# Reshaping a helical minibinder against a restriction-modification specificity protein

The starting design was a 70-residue minibinder that laid its second and third helices against a type I restriction modification DNA specificity domain-containing protein from the Terrabacteria group.

Target: MPENYHRRDTSAWEQRKLGELFSYGGSGGTPSSSNDSFYGGKIPFLGISDVKGRDISHTAKHITENGLAASAAWVVPSGAVCLAMYASVGKVGIIRQNTATSQAFFNMVFDNDGTRDFVYSRLERAELTTEWESLISTGTQRNLNANKVRDFMLAVPAETEQRLIGSLFARLDSLITLHQRK

Starting binder: MSDRDRDRDFDPEEFVRRAERRLAEAYRVIRRELAGNPRSYREARRQLEAIFFERFKRRYLRELRRQRRR

Residues numbered above 70 are the target's, and I will flag the target's low-numbered ones. The binder's I30, L34, L48, I51 and F52 covered a hydrophobic stretch that included L168, F169, L172 and I176. Beside it, the binder's R55 paired with E124 and D173, while the beginning of helix 3 leaned on the target's W13.

Nothing here was measured: all the structures and all the effects on binding are computed predictions.

## 1. F52→K

F52→K scored below the starting design and was dropped. The phenylalanine, in helix 3, had rested against I176 and L178, whereas lysine found no lasting partner. A charged tip probably suited that greasy patch poorly, and a new salt bridge from the binder's E43 to R125 did not compensate.

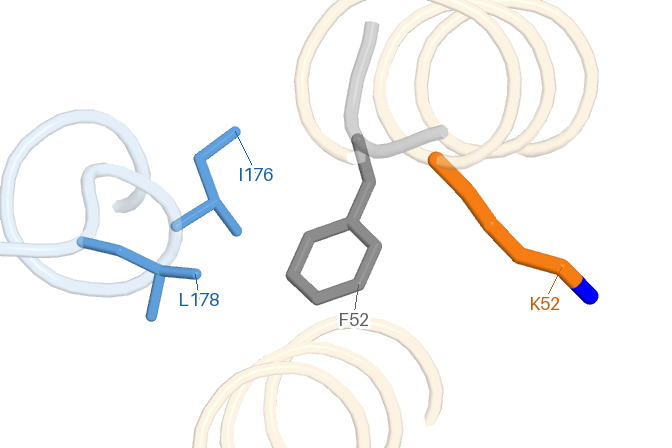
F52→K near I176 and L178, with the old side chain gray, the new one orange and target residues blue. These views use one predicted model apiece and draw its polar contacts as dashes; only those that persist from model to model count as bonds in the text.

## 2. Q47→L + R59→Q

Q47→L + R59→Q was predicted to stabilize the complex, and became the best design so far. In helix 3, leucine kept glutamine's neighbors S121, R125 and F169, while Q59 gave up arginine's hold on Q180. Leucine plausibly made a better match for the ring of F169, though neither swap was tested alone.

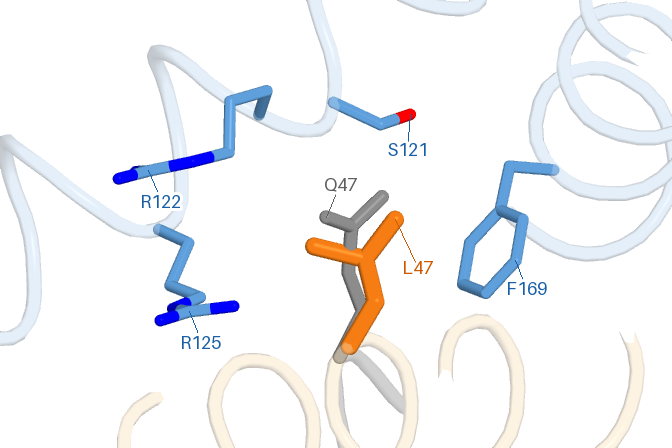
Q47→L beside the target's S121, R122, R125 and F169.

## 3. E33→D + L48→E

With E33→D + L48→E, the variant scored far below the best design so far, and no reliable binding arrangement emerged. E33 had touched L168, and L48 had lain on F169 and I176. Burying an acid among those hydrophobic residues seems the likelier problem, but shortening E33 may also have mattered.

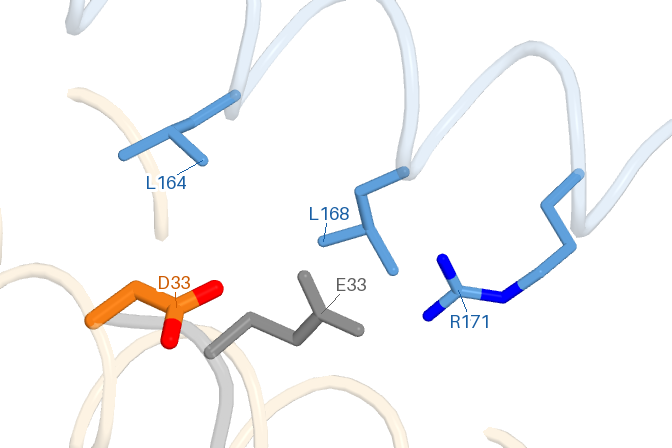
E33→D with the target's L164, L168 and R171.

## 4. E25→I + A26→E + Q59→R + E63→R

E25→I + A26→E + Q59→R + E63→R was predicted to destabilize the complex severely, leaving its geometry uncertain. In helix 2, E25 had leaned on L175, and A26 had just grazed L172, L175 and I176. Positions 59 and 63 had lacked steady partners. I suspect the larger, charged residue at 26, although the swaps cannot be separated.

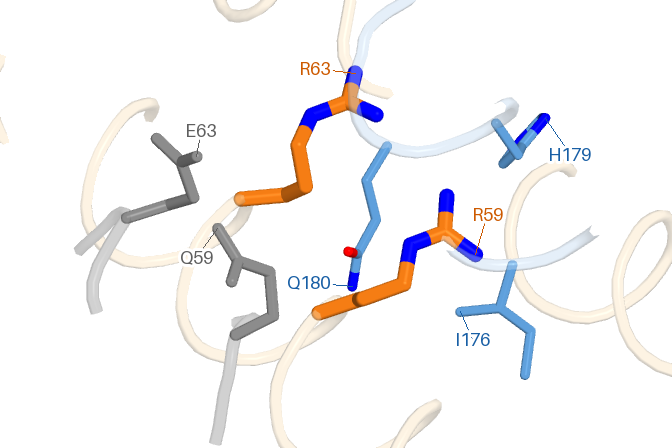
Q59→R + E63→R near the target's I176, H179 and Q180.

## 5. R55→Q

R55→Q scored below the best design so far. Arginine had formed salt bridges with E124 and D173, hydrogen-bonded to T177 and the D173 backbone, and touched I176. Glutamine managed only a hydrogen bond to E124, suggesting that this acidic spot favored a positive charge.

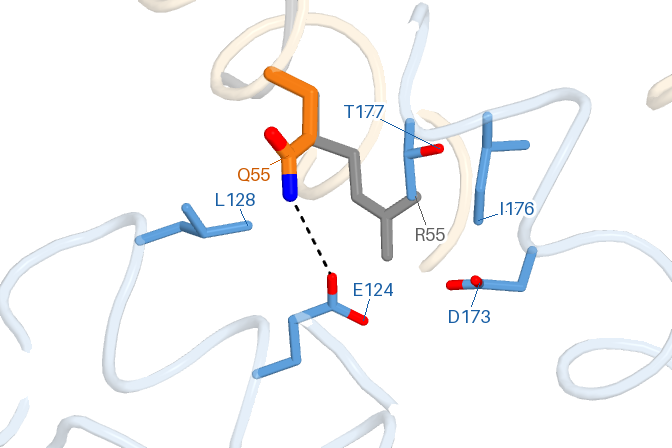
R55→Q among the target's E124, L128, D173, I176 and T177.

## 6. R4→K

R4→K left the predicted stability essentially unchanged and was not kept. This helix 1 position had no regular contact with the target before or after, so exchanging one basic residue for another had little to disturb.

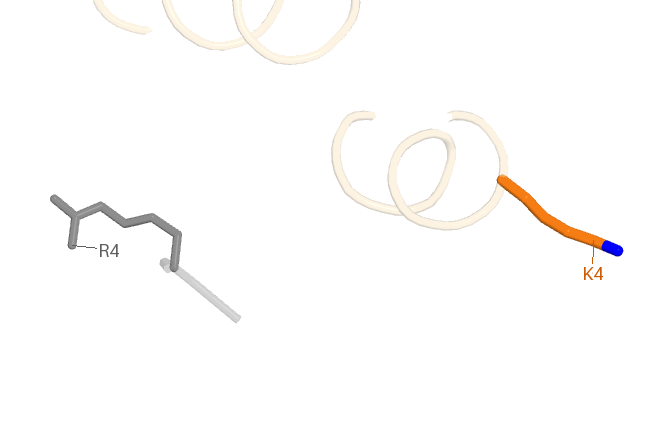
R4→K, with the old binder laid onto the new pose and no target residue near enough to draw.

## 7. Q59→Y

Q59→Y scored about level with the best design so far, so glutamine stayed. Tyrosine reached H179, where glutamine had no steady partner, but the binder's R22 lost its hydrogen bond to the L175 backbone. An added contact at the rim brought no net gain.

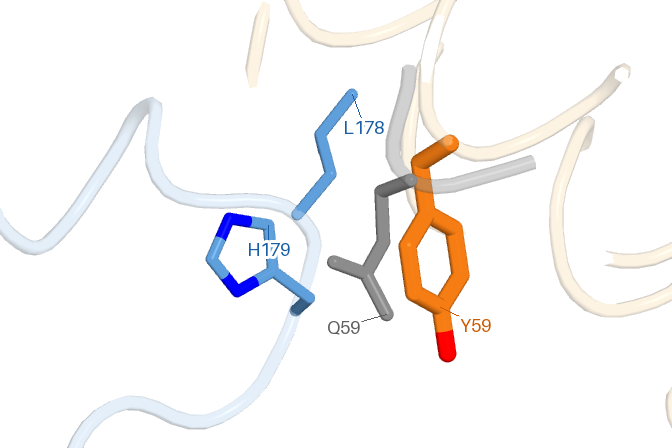
Q59→Y next to the target's L178 and H179.

## 8. F52→G

F52→G was predicted to destabilize the complex greatly, and the binder could no longer be placed with confidence. Glycine removed the side chain that had covered I176 and L178, and it also tends to loosen helices. Together with the lysine result, this pointed to a need for hydrophobic bulk here.

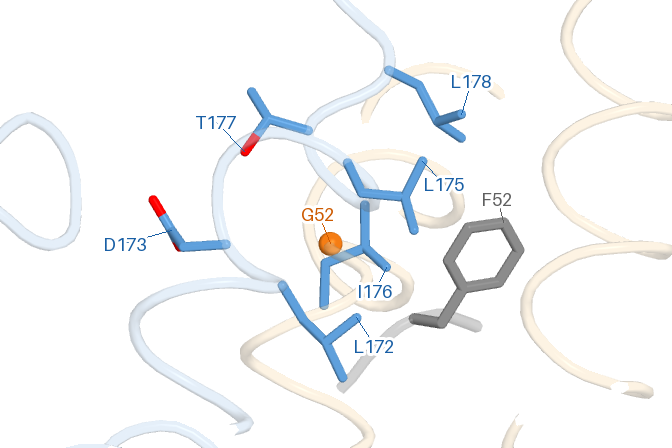
F52→G, with the variant laid onto the earlier design's pose, near the target's L172, I176 and L178.

## 9. E43→L + E54→F

The pair E43→L + E54→F scored far below the best design so far. In helix 3, L43 still touched the target's W13, and F54 kept L128 while adding T129. Elsewhere, the binder's I30 lost F169, I51 lost E124, and R22 lost its bond to the L175 backbone. The binder may have shifted, but these contacts do not really explain so large a drop.

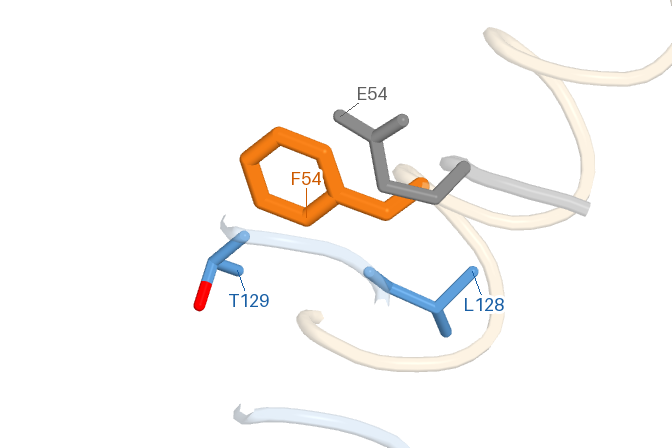
E54→F against the target's L128 and T129.

## 10. R6→A + S40→H + R55→H + E63→Q

R6→A + S40→H + R55→H + E63→Q was predicted to destabilize the complex. Positions 6 and 63 had no steady partners either way. H40 extended serine's reach from the target's W13 and E161 to its T10 and S11. H55 hydrogen-bonded to E124 and touched L128 and T177, but the salt bridges were gone. Histidine is mostly neutral, so this echoed the glutamine result without proving the cause.

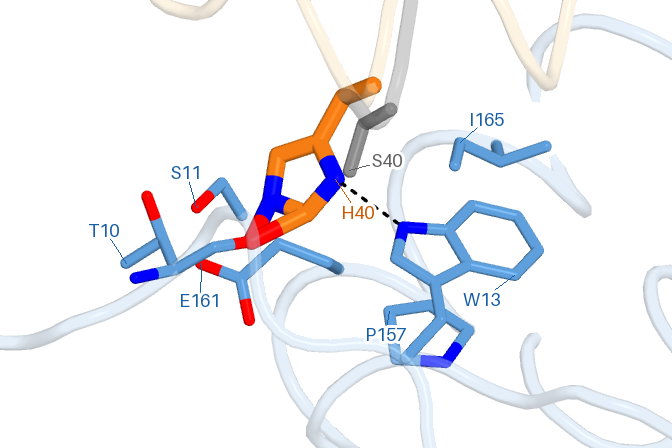
S40→H surrounded by the target's T10, S11, W13 and E161.

## 11. R4→N + F15→V + R18→K + Q59→L

The variant carrying R4→N + F15→V + R18→K + Q59→L scored below the best design so far. In helix 2, the smaller V15 no longer reached L178, and neighboring A19 lost it too. K18 gave up a faint brush with R181, N4 stayed clear, and L59 gained H179. Uncovering L178 is a reasonable explanation, though not an isolated one.

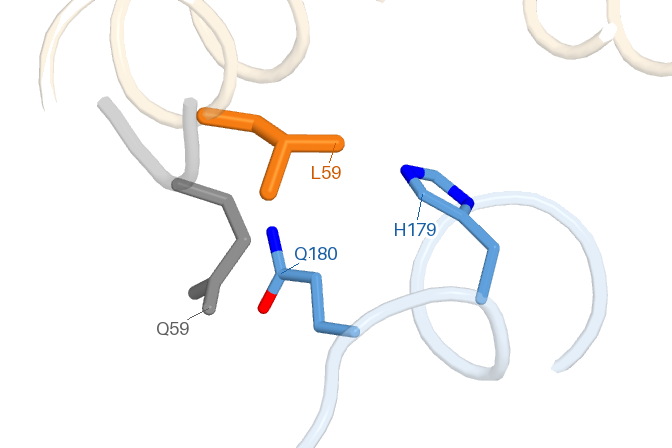
Q59→L alongside the target's H179 and Q180.

## 12. E33→Q + E43→W

E33→Q + E43→W made no real difference to predicted stability and was set aside. Q33 touched L168 as glutamate had, and W43 spread from the target's W13 onto F118 and I165, while the binder's I30 lost F169. Neither acid appeared essential. That shifts suspicion in variant 9 toward E54→F, though leucine and tryptophan need not behave alike.

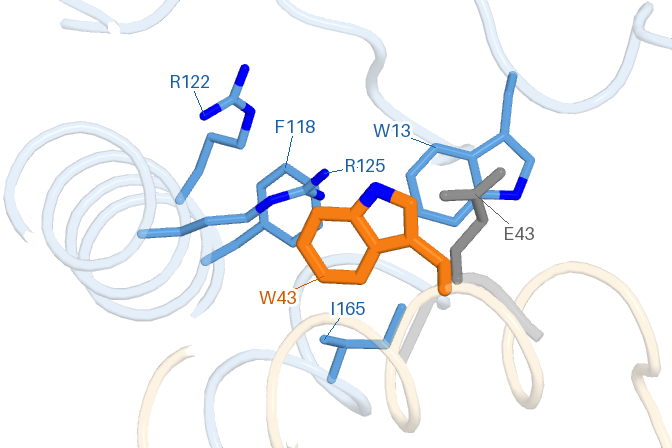
E43→W with the target's W13, F118 and I165.

## 13. I51→R

I51→R scored far below the best design so far. Isoleucine, in the middle of helix 3, had nestled against S121, E124, R125 and L128. Arginine turned toward F169 and I176 and formed salt bridges with E124 and D173, while the binder's R22 lost its grip on L175 and T177. Those acids already had R55 as a partner, so the new bridges probably could not repay burying a charge and losing a snug fit.

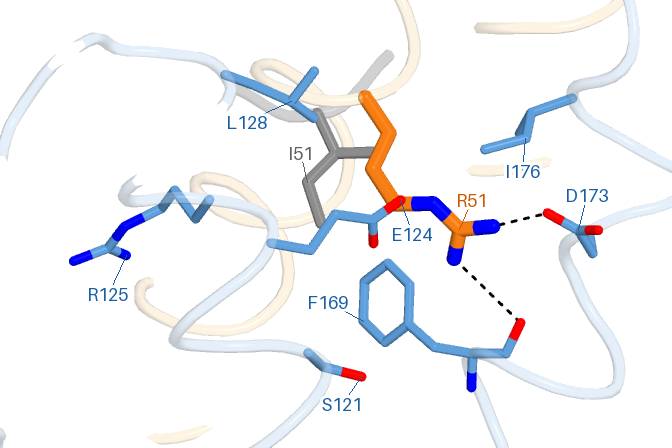
I51→R amid the target's E124, R125, L128, F169 and D173.

## 14. L47→F

L47→F was predicted to destabilize the complex sharply. The ring kept S121, R125 and F169 and added R122, but the binder's L48 lost I176, I30 lost F169, and R22 lost its bond to L175. Phenylalanine may have been too bulky, wedging the surrounding contacts apart.

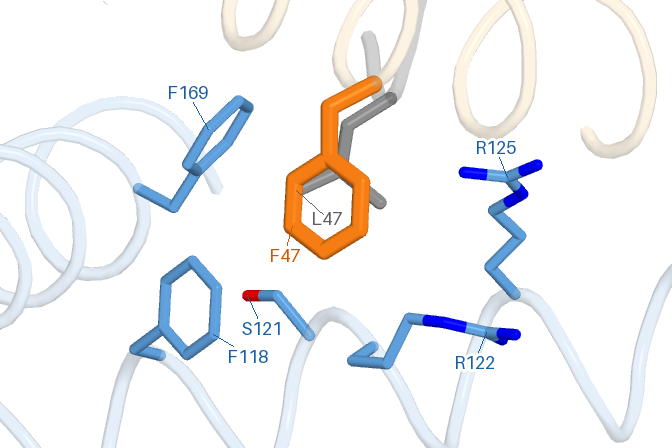
L47→F beside the target's S121, R122, R125 and F169.

## 15. R55→K

R55→K scored above the best design so far and replaced it. Lysine preserved the salt bridges to E124 and D173 and the hydrogen bond to T177, and touched L128 instead of I176. The binder's R22 also gained a bond to the S174 backbone. Unlike glutamine or histidine, lysine kept a full positive charge, and its slimmer tip perhaps fitted better than arginine's.

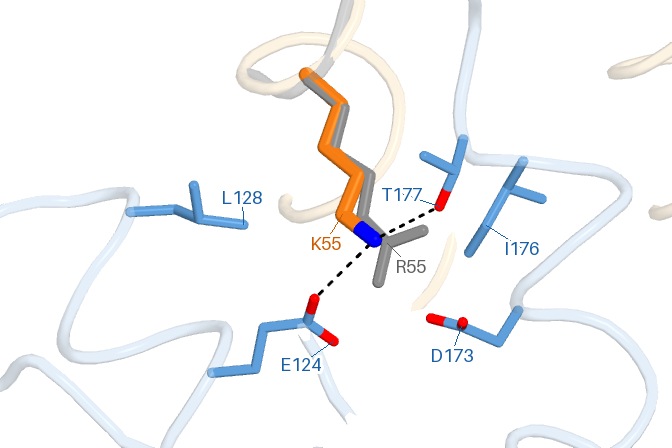
R55→K among the target's E124, L128, D173 and T177.

## 16. R39→M + S40→Q + R58→E + E63→A

For R39→M + S40→Q + R58→E + E63→A, the prediction was a heavily destabilized complex with no dependable pose. R39 had touched the target's W13, and S40 had hydrogen-bonded to that tryptophan and E161. R58 had held L128 and its backbone, and E63 had touched Q180. Contacts at both ends of helix 3 were disturbed together, so no single swap can be blamed.

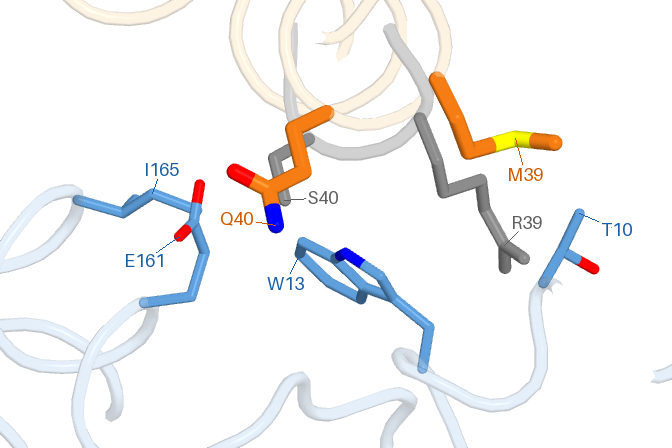
S40→Q + R39→M, with the variant laid onto the earlier design's pose, near the target's T10, W13, E161 and I165.

## 17. E20→Q + Y27→R + R39→E + R62→L

E20→Q + Y27→R + R39→E + R62→L was predicted to stabilize the complex and was carried forward. Positions 20, 27 and 62 had no steady target contacts before or after. Where arginine had simply touched the target's W13, E39 also hydrogen-bonded to its backbone and reached the target's A12. Glutamate can accept a backbone hydrogen bond and suits the start of a helix, but the other swaps may have contributed through the binder's own fold.

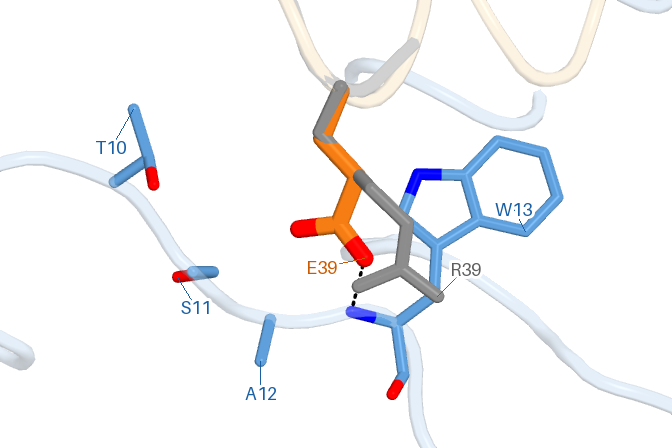
R39→E against the target's T10, S11, A12 and W13.

## What this target wants from a binder

The best design overall carried E20→Q + Y27→R + R39→E + Q47→L + R55→K + R59→Q + R62→L. It scored far above the start, with a confidently predicted interface.

Final binder: MSDRDRDRDFDPEEFVRRAQRRLAEARRVIRRELAGNPESYREARRLLEAIFFEKFKRQYLLELRRQRRR

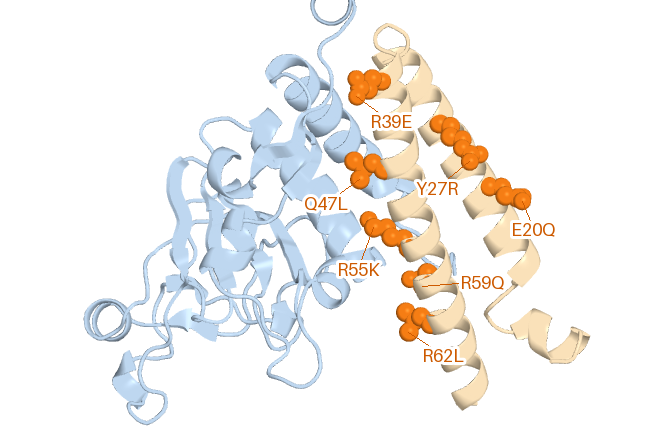
The whole final complex, with the target pale blue, the binder pale orange and side chains that differ from the start as orange spheres.

The predictions favored a close-fitting hydrophobic center. On the binder, that meant leucine rather than phenylalanine at 47, isoleucine at 51, and a large nonpolar residue at 52 over I176 and L178. I30, L34 and L48 covered the stretch from L164 to I176, and F15 lay on L178, although none of these was tested alone.

Around that center, the predictions favored a positive charge at binder position 55, preferably lysine, facing E124 and D173. The binder's R22 held the backbone from S174 to T177, while S40 and, more tentatively, E39 anchored helix 3 at the target's W13. Binder positions 4 and 59 tolerated some change, as did 33 and 43 when swapped together.

The predictions argued against charges in the hydrophobic center, stripping the side chain from 52, and neutralizing 55. Extra contacts were a poor guide on their own: larger side chains often reached more of the target without scoring any higher.